Editing a nanobody against a bacterial acetyltransferase

The target was the dihydrolipoyllysine-residue acetyltransferase component of a bacterial pyruvate dehydrogenase complex.

Target sequence, possibly a single domain: MKVEVLLPQWGMGMSEGTITSWLKKVGDRVQEDEPLAEIEAEKATQELESPAAGTLAEILVEEGQETKVRTVIAIIETD

Starting nanobody, numbered sequentially along the chain: QVQLQESGGGLVQAGGSLRLSCAASGSTSKLKLMGWYRQAPGKEREQVAGITRKGRSDYADSVKGRFTISRDNDTVYLQMNSLKPEDTAVYYCAAAKYDWFGREDEYDYWGQGTQVTVSS

Co-folded model of the target and the binder:
């Protein structure tokens, strides 16, 4: 089963963020709530955590790319 | 299934305070975001505040500095200080299975609402 990882809206006025660093690679096993990426948004840099346990199957947005909230940025393949 | 029950509403004079509570019950293990919306008569429902499972919070500009959201597991609180007549509304608790702020239609569960009335 595939779970889409979305660029999160961490503040009520946030419209976009930039992935500054991916902390996992395609093929990596991840747990729910495990850090996947660091994201810079206006006023903060925070870790995005995996929404599900599984394998990081795809990364769809590269580091440094300014990206709108709710864009699918990765795919987790769950067991 | 998840049920949300608000309490703590009532009538208060301008400048006063109220504390709202929202208790979640049922299958609550996947609840991450909890928060408050309000709807005044004749107006659209608006988000007031939210808090993630890890304690990250944000507020509408109209209530910043006056309202404080806090959370204890599956119970969320809204401390409302320095209340104004324009704060009069039905306040709704809402919850989602994701840990970030969404649009109103992205919340999975809603309470029945509690009336807050601020007299001048």
């Amino acid at each position: 089963m595939k779970v889409e990882v979305l660029l999160p809206q961490w503040g009520m006025g946030m419209s976009e963020g930039t992935i500054t660093s991916w902390l996992k690679k395609v093929g990596d096993r991840v747990q729910e709530d495990e850090p996947l990426a660091e994201i810079e948004a206006e006023k903060a840099t925070q870790e995005l955590e995996s929404p599900a346990a599984g394998t990081l199957a795809e990364i769809l947005v590269e580091e440094g790319q300014e990206t709108k909230v709710r864009t699918v940025i990765a795919i987790i393949e769950t067991d | 299934q998840v049920q949300l029950q608000e309490s703590g509403g009532g009538l208060v004079q301008a400048g006063g305070s109220l504390r709202l509570s929202c208790a979640a019950s049922g299958s609550t293990s996947k609840l991450k975001l909890m928060g408050w919306y309000r709807q005044a008569p004749g107006k659209e429902r608006e988000q007031v505040a939210g808090i993630t499972r890890k304690g990250r919070s944000d507020y509408a500009d109209s209530v910043k500095g006056r309202f404080t959201i806090s959370r204890d597991n599956d119970t969320v609180y809204l401390q409302m200080n320095s209340l104004k007549p324009e704060d009069t509304a039905v306040y709704y608790c809402a919850a989602a299975k994701y840990d970030w702020f969404g649009r109103e239609d992205e919340y999975d569960y809603w309470g029945q609402g509690t009336q807050v009335t601020v007299s001048s």

Every structure and every effect on binding described here was computed rather than measured.

The first candidate carried R103E and was predicted to bind worse than the starting design, which served as the reference. The edit reversed a charge in the binder's CDR3. Neither molecule could be placed reliably on the target, so no contact explained the loss.

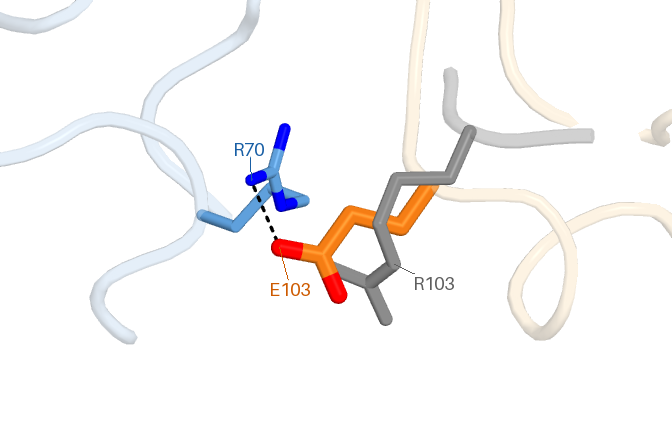
R103E beside the target's Arg70, with the old side chain in gray, the new one in orange and target residues in blue. Each close-up shows one of several predicted models, with close polar atoms joined by dashes; a bond that most other predictions lack is treated as absent in the text.

Pairing W100Y with E106W gave a poorer predicted binder. One CDR3 aromatic shrank while an acid further along the loop became a bulky indole. The binding geometry remained uncertain, and the edits were dropped.

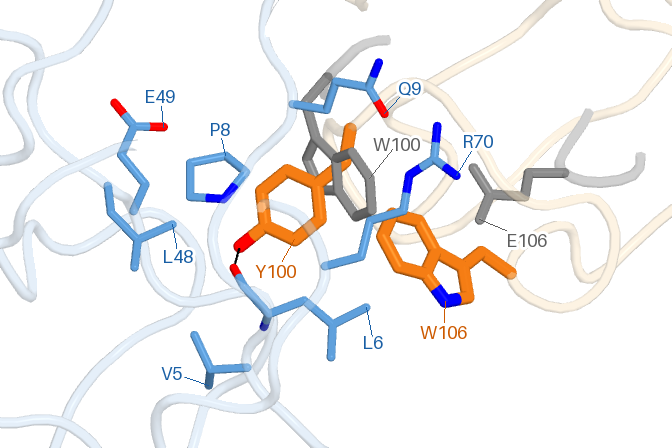
W100Y and E106W, with target residues including Leu6, Pro8, Gln9 and Arg70.

With W100V and F101I, the nanobody was expected to be a weaker binder. Two neighboring CDR3 rings gave way to smaller, branched side chains, but without a trustworthy complex their effects could not be traced.

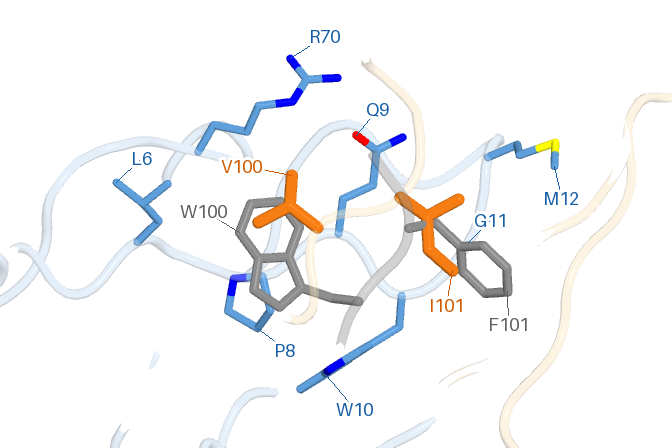
W100V and F101I, with the target's Leu6, Pro8 through Met12, and Arg70.

K54P and D58N, both in CDR2, brought a predicted loss. Together they removed two charges and constrained the backbone with a proline. How the binder sat on the target was still unresolved.

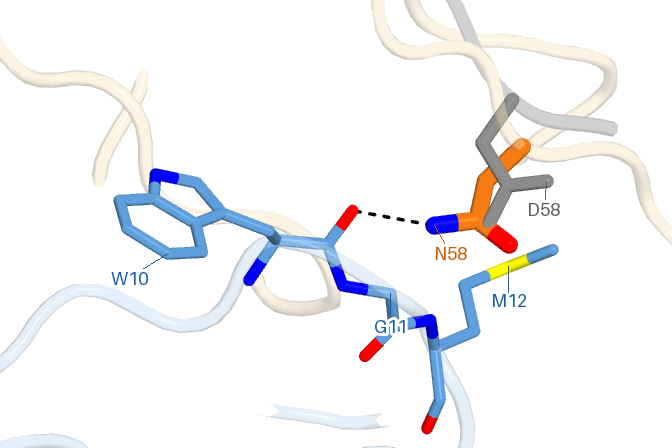
D58N near the target's Trp10, Gly11 and Met12.

The candidate with Y98R and W100F was predicted to bind more tightly and became the reference. A well-defined complex appeared where there had been none. In CDR3, Arg98 lay against the target's Leu6, and Phe100 rested on the target's Leu6, Pro8, Gln9 and Arg70. A phenyl ring may have fitted that patch more easily than an indole, and arginine's long aliphatic stem could cover a leucine, but the two contributions could not be separated.

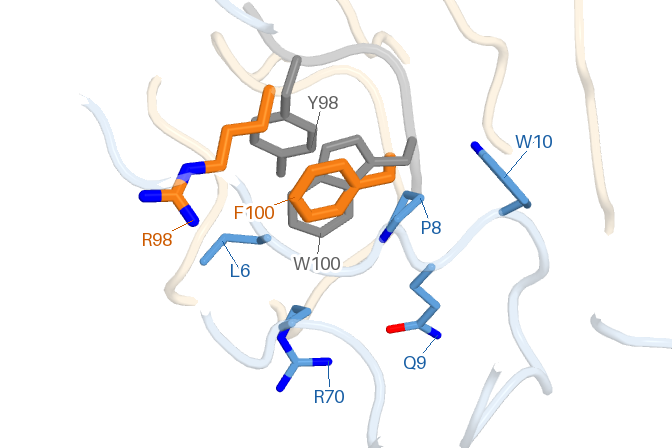
Y98R and W100F, with the target's Leu6, Pro8, Gln9, Trp10 and Arg70.

Combining D58G with F101Y produced a poorer predicted binder. In the reference, both binder positions gripped one target loop. Asp58 touched Gly11 and Met12 and hydrogen-bonded to the Met12 backbone, while Phe101 lay along Gln9 through Met12 and made a main-chain hydrogen bond with Gln9. Removing the carboxylate or adding the hydroxyl could have disturbed that grip, and the candidate had no reliable placement.

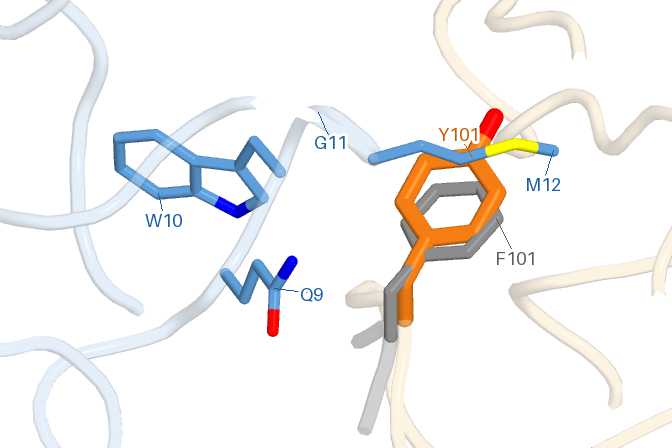
F101Y along the target's Gln9, Trp10, Gly11 and Met12.

F100L and F101K together were predicted to weaken binding, and the complex again became uncertain. The binder's two phenylalanines had covered the target from Leu6 to the Met12 loop. Leucine offered less flat surface, and lysine brought a charge to a largely uncharged patch, so either could have been responsible.

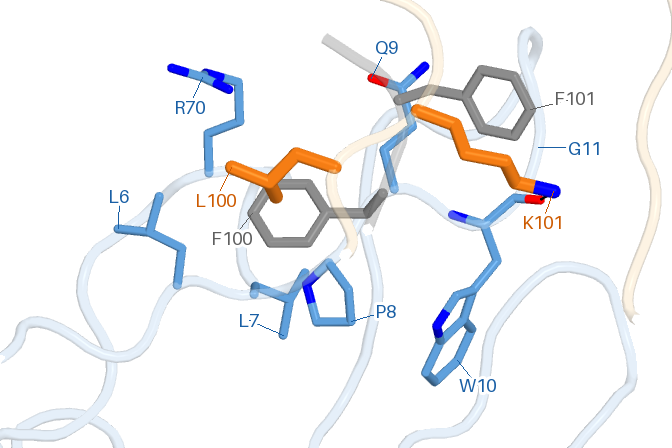
F100L and F101K, with the target's Leu6 through Gly11 and Arg70.

D58H, made alone, was predicted to bind far more weakly. The binder's Asp58 had fitted against the target's Gly11 and Met12, bonding to the latter's backbone, and with histidine no dependable arrangement remained. This isolated position 58 and suggested that a short carboxylate suited the exposed main chain much better than a bulkier ring.

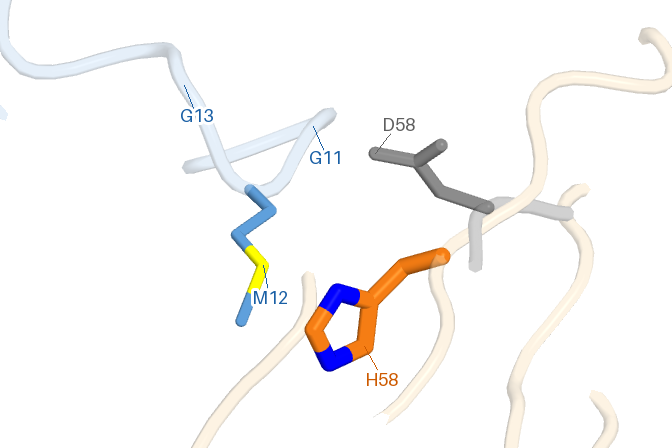
D58H next to the target's Gly11, Met12 and Gly13.

A large predicted loss followed R56V and D58F. In CDR2, Arg56 had leaned on the target's Trp10 and hydrogen-bonded to its Gln46, while Asp58 held the Met12 backbone. Neither new side chain could form such bonds, and the binder lost its defined position. The histidine result made position 58 a plausible cause, although valine may have contributed.

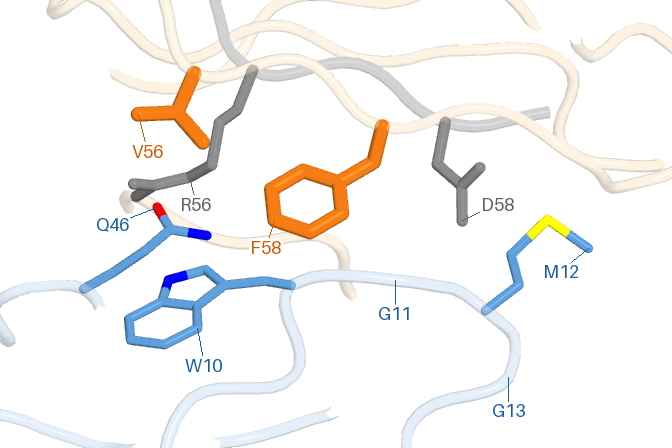
R56V and D58F, with the target's Trp10 through Gly13 and Gln46.

Y59L with E106W left predicted binding about the same, and the reference stood. The binder's residue 59, in CDR2, only grazed the target's Met12 in either form. In CDR3, Glu106 had formed a salt bridge with the target's Arg70, whereas tryptophan lay against both Arg70 and Leu6. The binder's Lys54 also stopped touching the target's Glu49. Added nonpolar contact may have offset the lost ion pair.

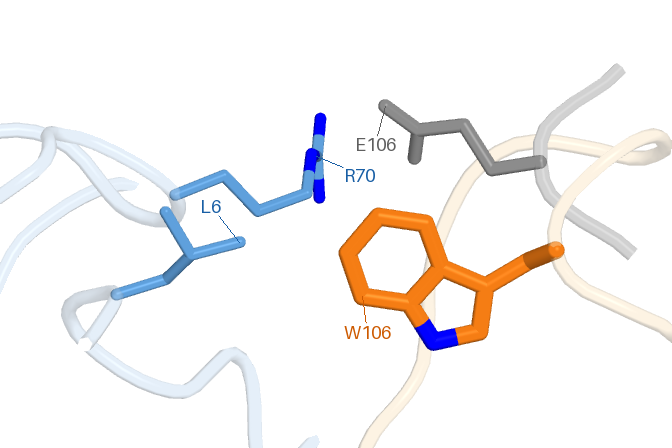
E106W with the target's Leu6 and Arg70.

The candidate bearing F100Y and R103G was expected to be a weaker binder, and its placement was unreliable. Glycine removed a potentially repulsive charge, since the binder's Arg103 had sat near the target's Arg70, but it also made CDR3 more flexible. Tyrosine added a hydroxyl to the ring that had rested on the target's Leu6, Pro8, Gln9 and Arg70. Either cost might have outweighed the electrostatic relief.

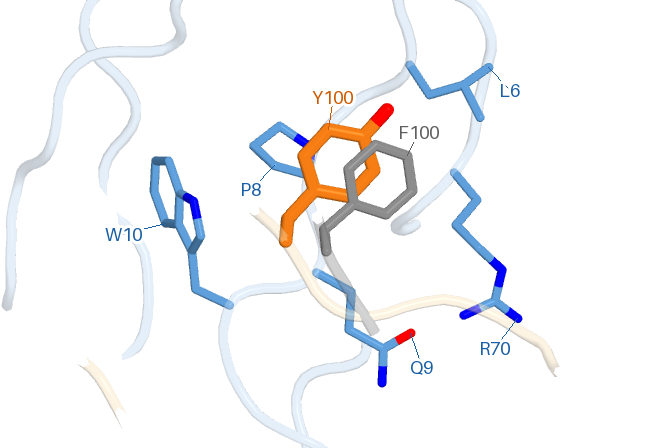
F100Y with the target's Leu6, Pro8, Gln9, Trp10 and Arg70.

L33F gave a better predicted binder and was carried forward in the new reference. Neither leucine nor phenylalanine at this CDR1 position made steady contact with the target. Elsewhere, the binder's Lys32 gained a salt bridge to the target's Asp33 and its Arg53 gained one to Glu49, while its Lys54 ceased to lie against Glu49. The larger ring probably acted indirectly, adjusting how the neighboring loops presented their charges.

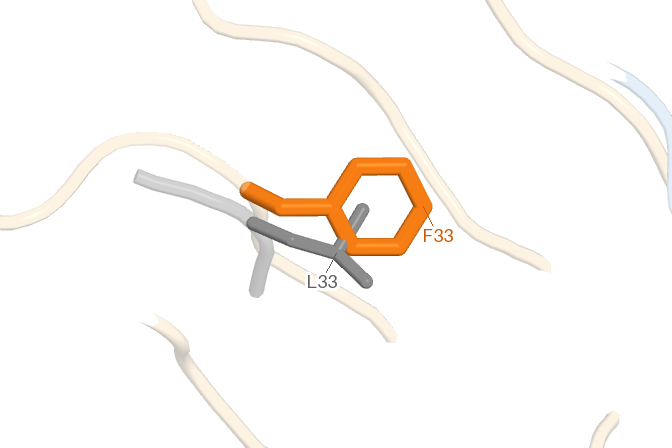
L33F, with no target residue close enough to be drawn.

Adding Y59L and G102Q yielded a large predicted gain, and this candidate took over as the reference. The binder's residue 59 still only brushed the target's Met12, and residue 102 in CDR3 only brushed Arg70. The binder's Arg103 now rested against Arg70, while its Arg53 lost the bridge to Glu49. These small shifts did not explain so large a gain. Replacing glycine might have steadied CDR3, but neither edit was tested alone, and Y59L had previously appeared with a different partner and background.

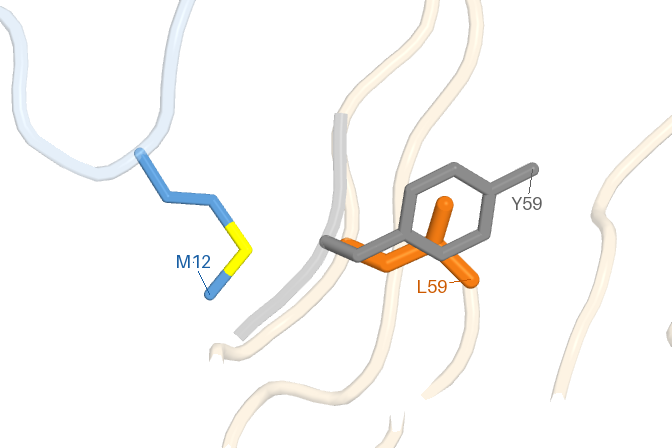
Y59L near the target's Met12.

F101L plus R103P was predicted to bind much worse. The binder's Leu101 kept the contacts with the target's Gln9 through Met12, including the main-chain bond to Gln9, but lost a hydrogen bond from its backbone to Arg70. Pro103 still touched Arg70, now without a like charge, and the framework's Ala60 lost contact with the target's Met12. A smaller side chain at 101 or a proline-constrained CDR3 could each have loosened the fit.

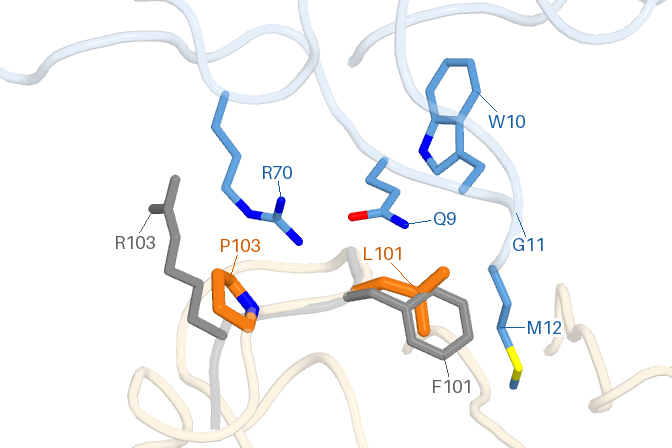
F101L and R103P, with the target's Gln9 through Met12 and Arg70.

R53Y made the nanobody a poorer predicted binder. In CDR2, Arg53 had been at the edge of contact with the target's Asp33, and tyrosine instead hydrogen-bonded to the target's Glu49. However, the binder's Asp99 came close to that same acid, and its Phe101 lost the backbone bond to the target's Arg70. A new hydrogen bond apparently did not compensate for these shifts and for removing a positive charge from an acidic neighborhood.

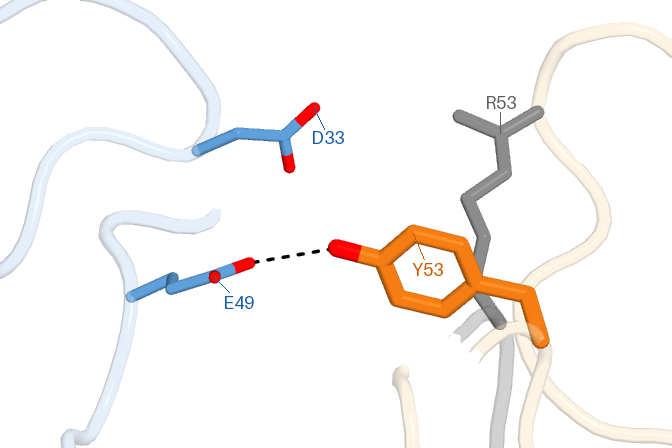
R53Y with the target's Asp33 and Glu49.

Predicted binding was essentially unchanged by L31I and R56F, which were not kept. The binder's residue 31, in CDR1, had no lasting target contact in either form. Phe56 lay against the target's Trp10 and Gln46 as arginine had, but without the hydrogen bond to Gln46, suggesting that this bond was dispensable.

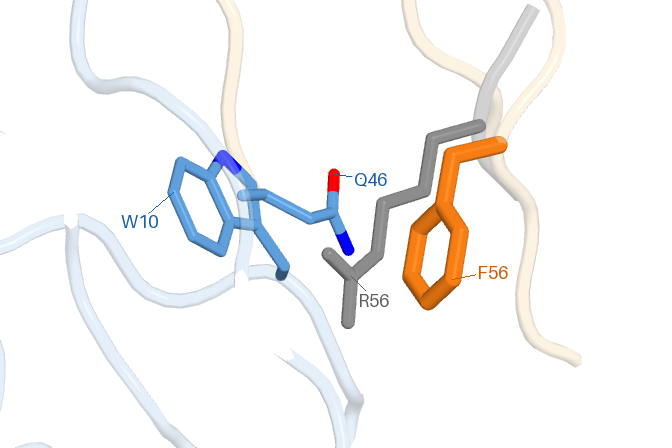
R56F with the target's Trp10 and Gln46.

R56A with R103Y was predicted to bind about as well as the reference, which stayed in place. The binder's Ala56 gave up the target's Trp10 and scarcely reached Gln46. Tyr103 kept contact with the target's Arg70 without the like charge, and the binder's Arg53 regained its bridge to Glu49. Either position 56 contributed little, or those changes made up for its lost contacts.

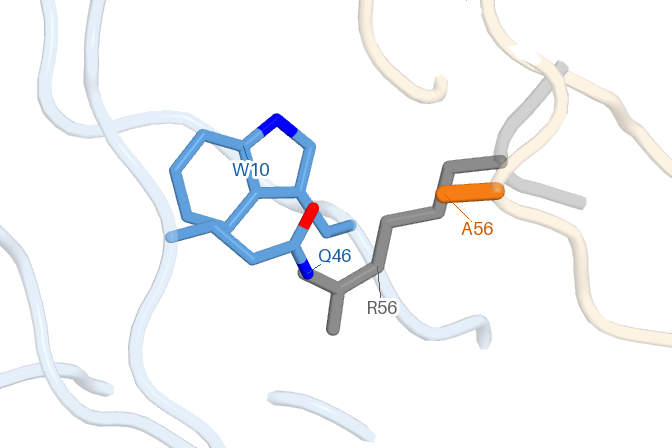
R56A with the target's Trp10 and Gln46.

The best design overall carried L33F, Y59L, Y98R, W100F and G102Q. It had a confidently modelled interface and was predicted to bind far better than the start.

Final sequence: QVQLQESGGGLVQAGGSLRLSCAASGSTSKLKFMGWYRQAPGKEREQVAGITRKGRSDLADSVKGRFTISRDNDTVYLQMNSLKPEDTAVYYCAAAKRDFFQREDEYDYWGQGTQVTVSS

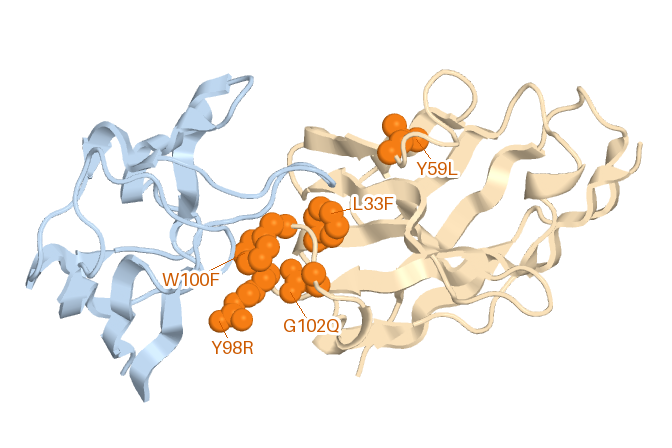
The final complex, with the target in pale blue, the binder in pale orange and side chains that differ from the start as orange spheres.

The predictions favored a binder that held the target's Gln9 to Met12 loop with both CDR2 and CDR3. The clearest preference was for the binder's Asp58, a short acid bonded to the Met12 backbone, with framework residues Gln47 and Ala60 also touching Met12. In CDR3, the favored arrangement had Phe101 along that loop, Phe100 over the target's Leu6, Pro8 and Gln9, and Arg98 against Leu6 and bonded to the Glu4 backbone. Positive binder residues suited the acidic flank, where Lys30 and Lys32 paired with the target's Glu32, Lys32 also with Asp33, and Lys54 with Glu49. Phe33 and the Leu59 and Gln102 pair improved predicted binding despite little or no direct contact, while positions 56 and 106 appeared more tolerant.

The predictions argued against replacing the binder's Asp58, especially with a ring, and against trading Arg53 for tyrosine. Every candidate that replaced Phe100 or Phe101 was also predicted to bind worse, although each carried a second edit. Removing the like charge between the binder's Arg103 and the target's Arg70 never coincided with a predicted gain, and the glutamate, glycine and proline versions all appeared in poorer predicted binders.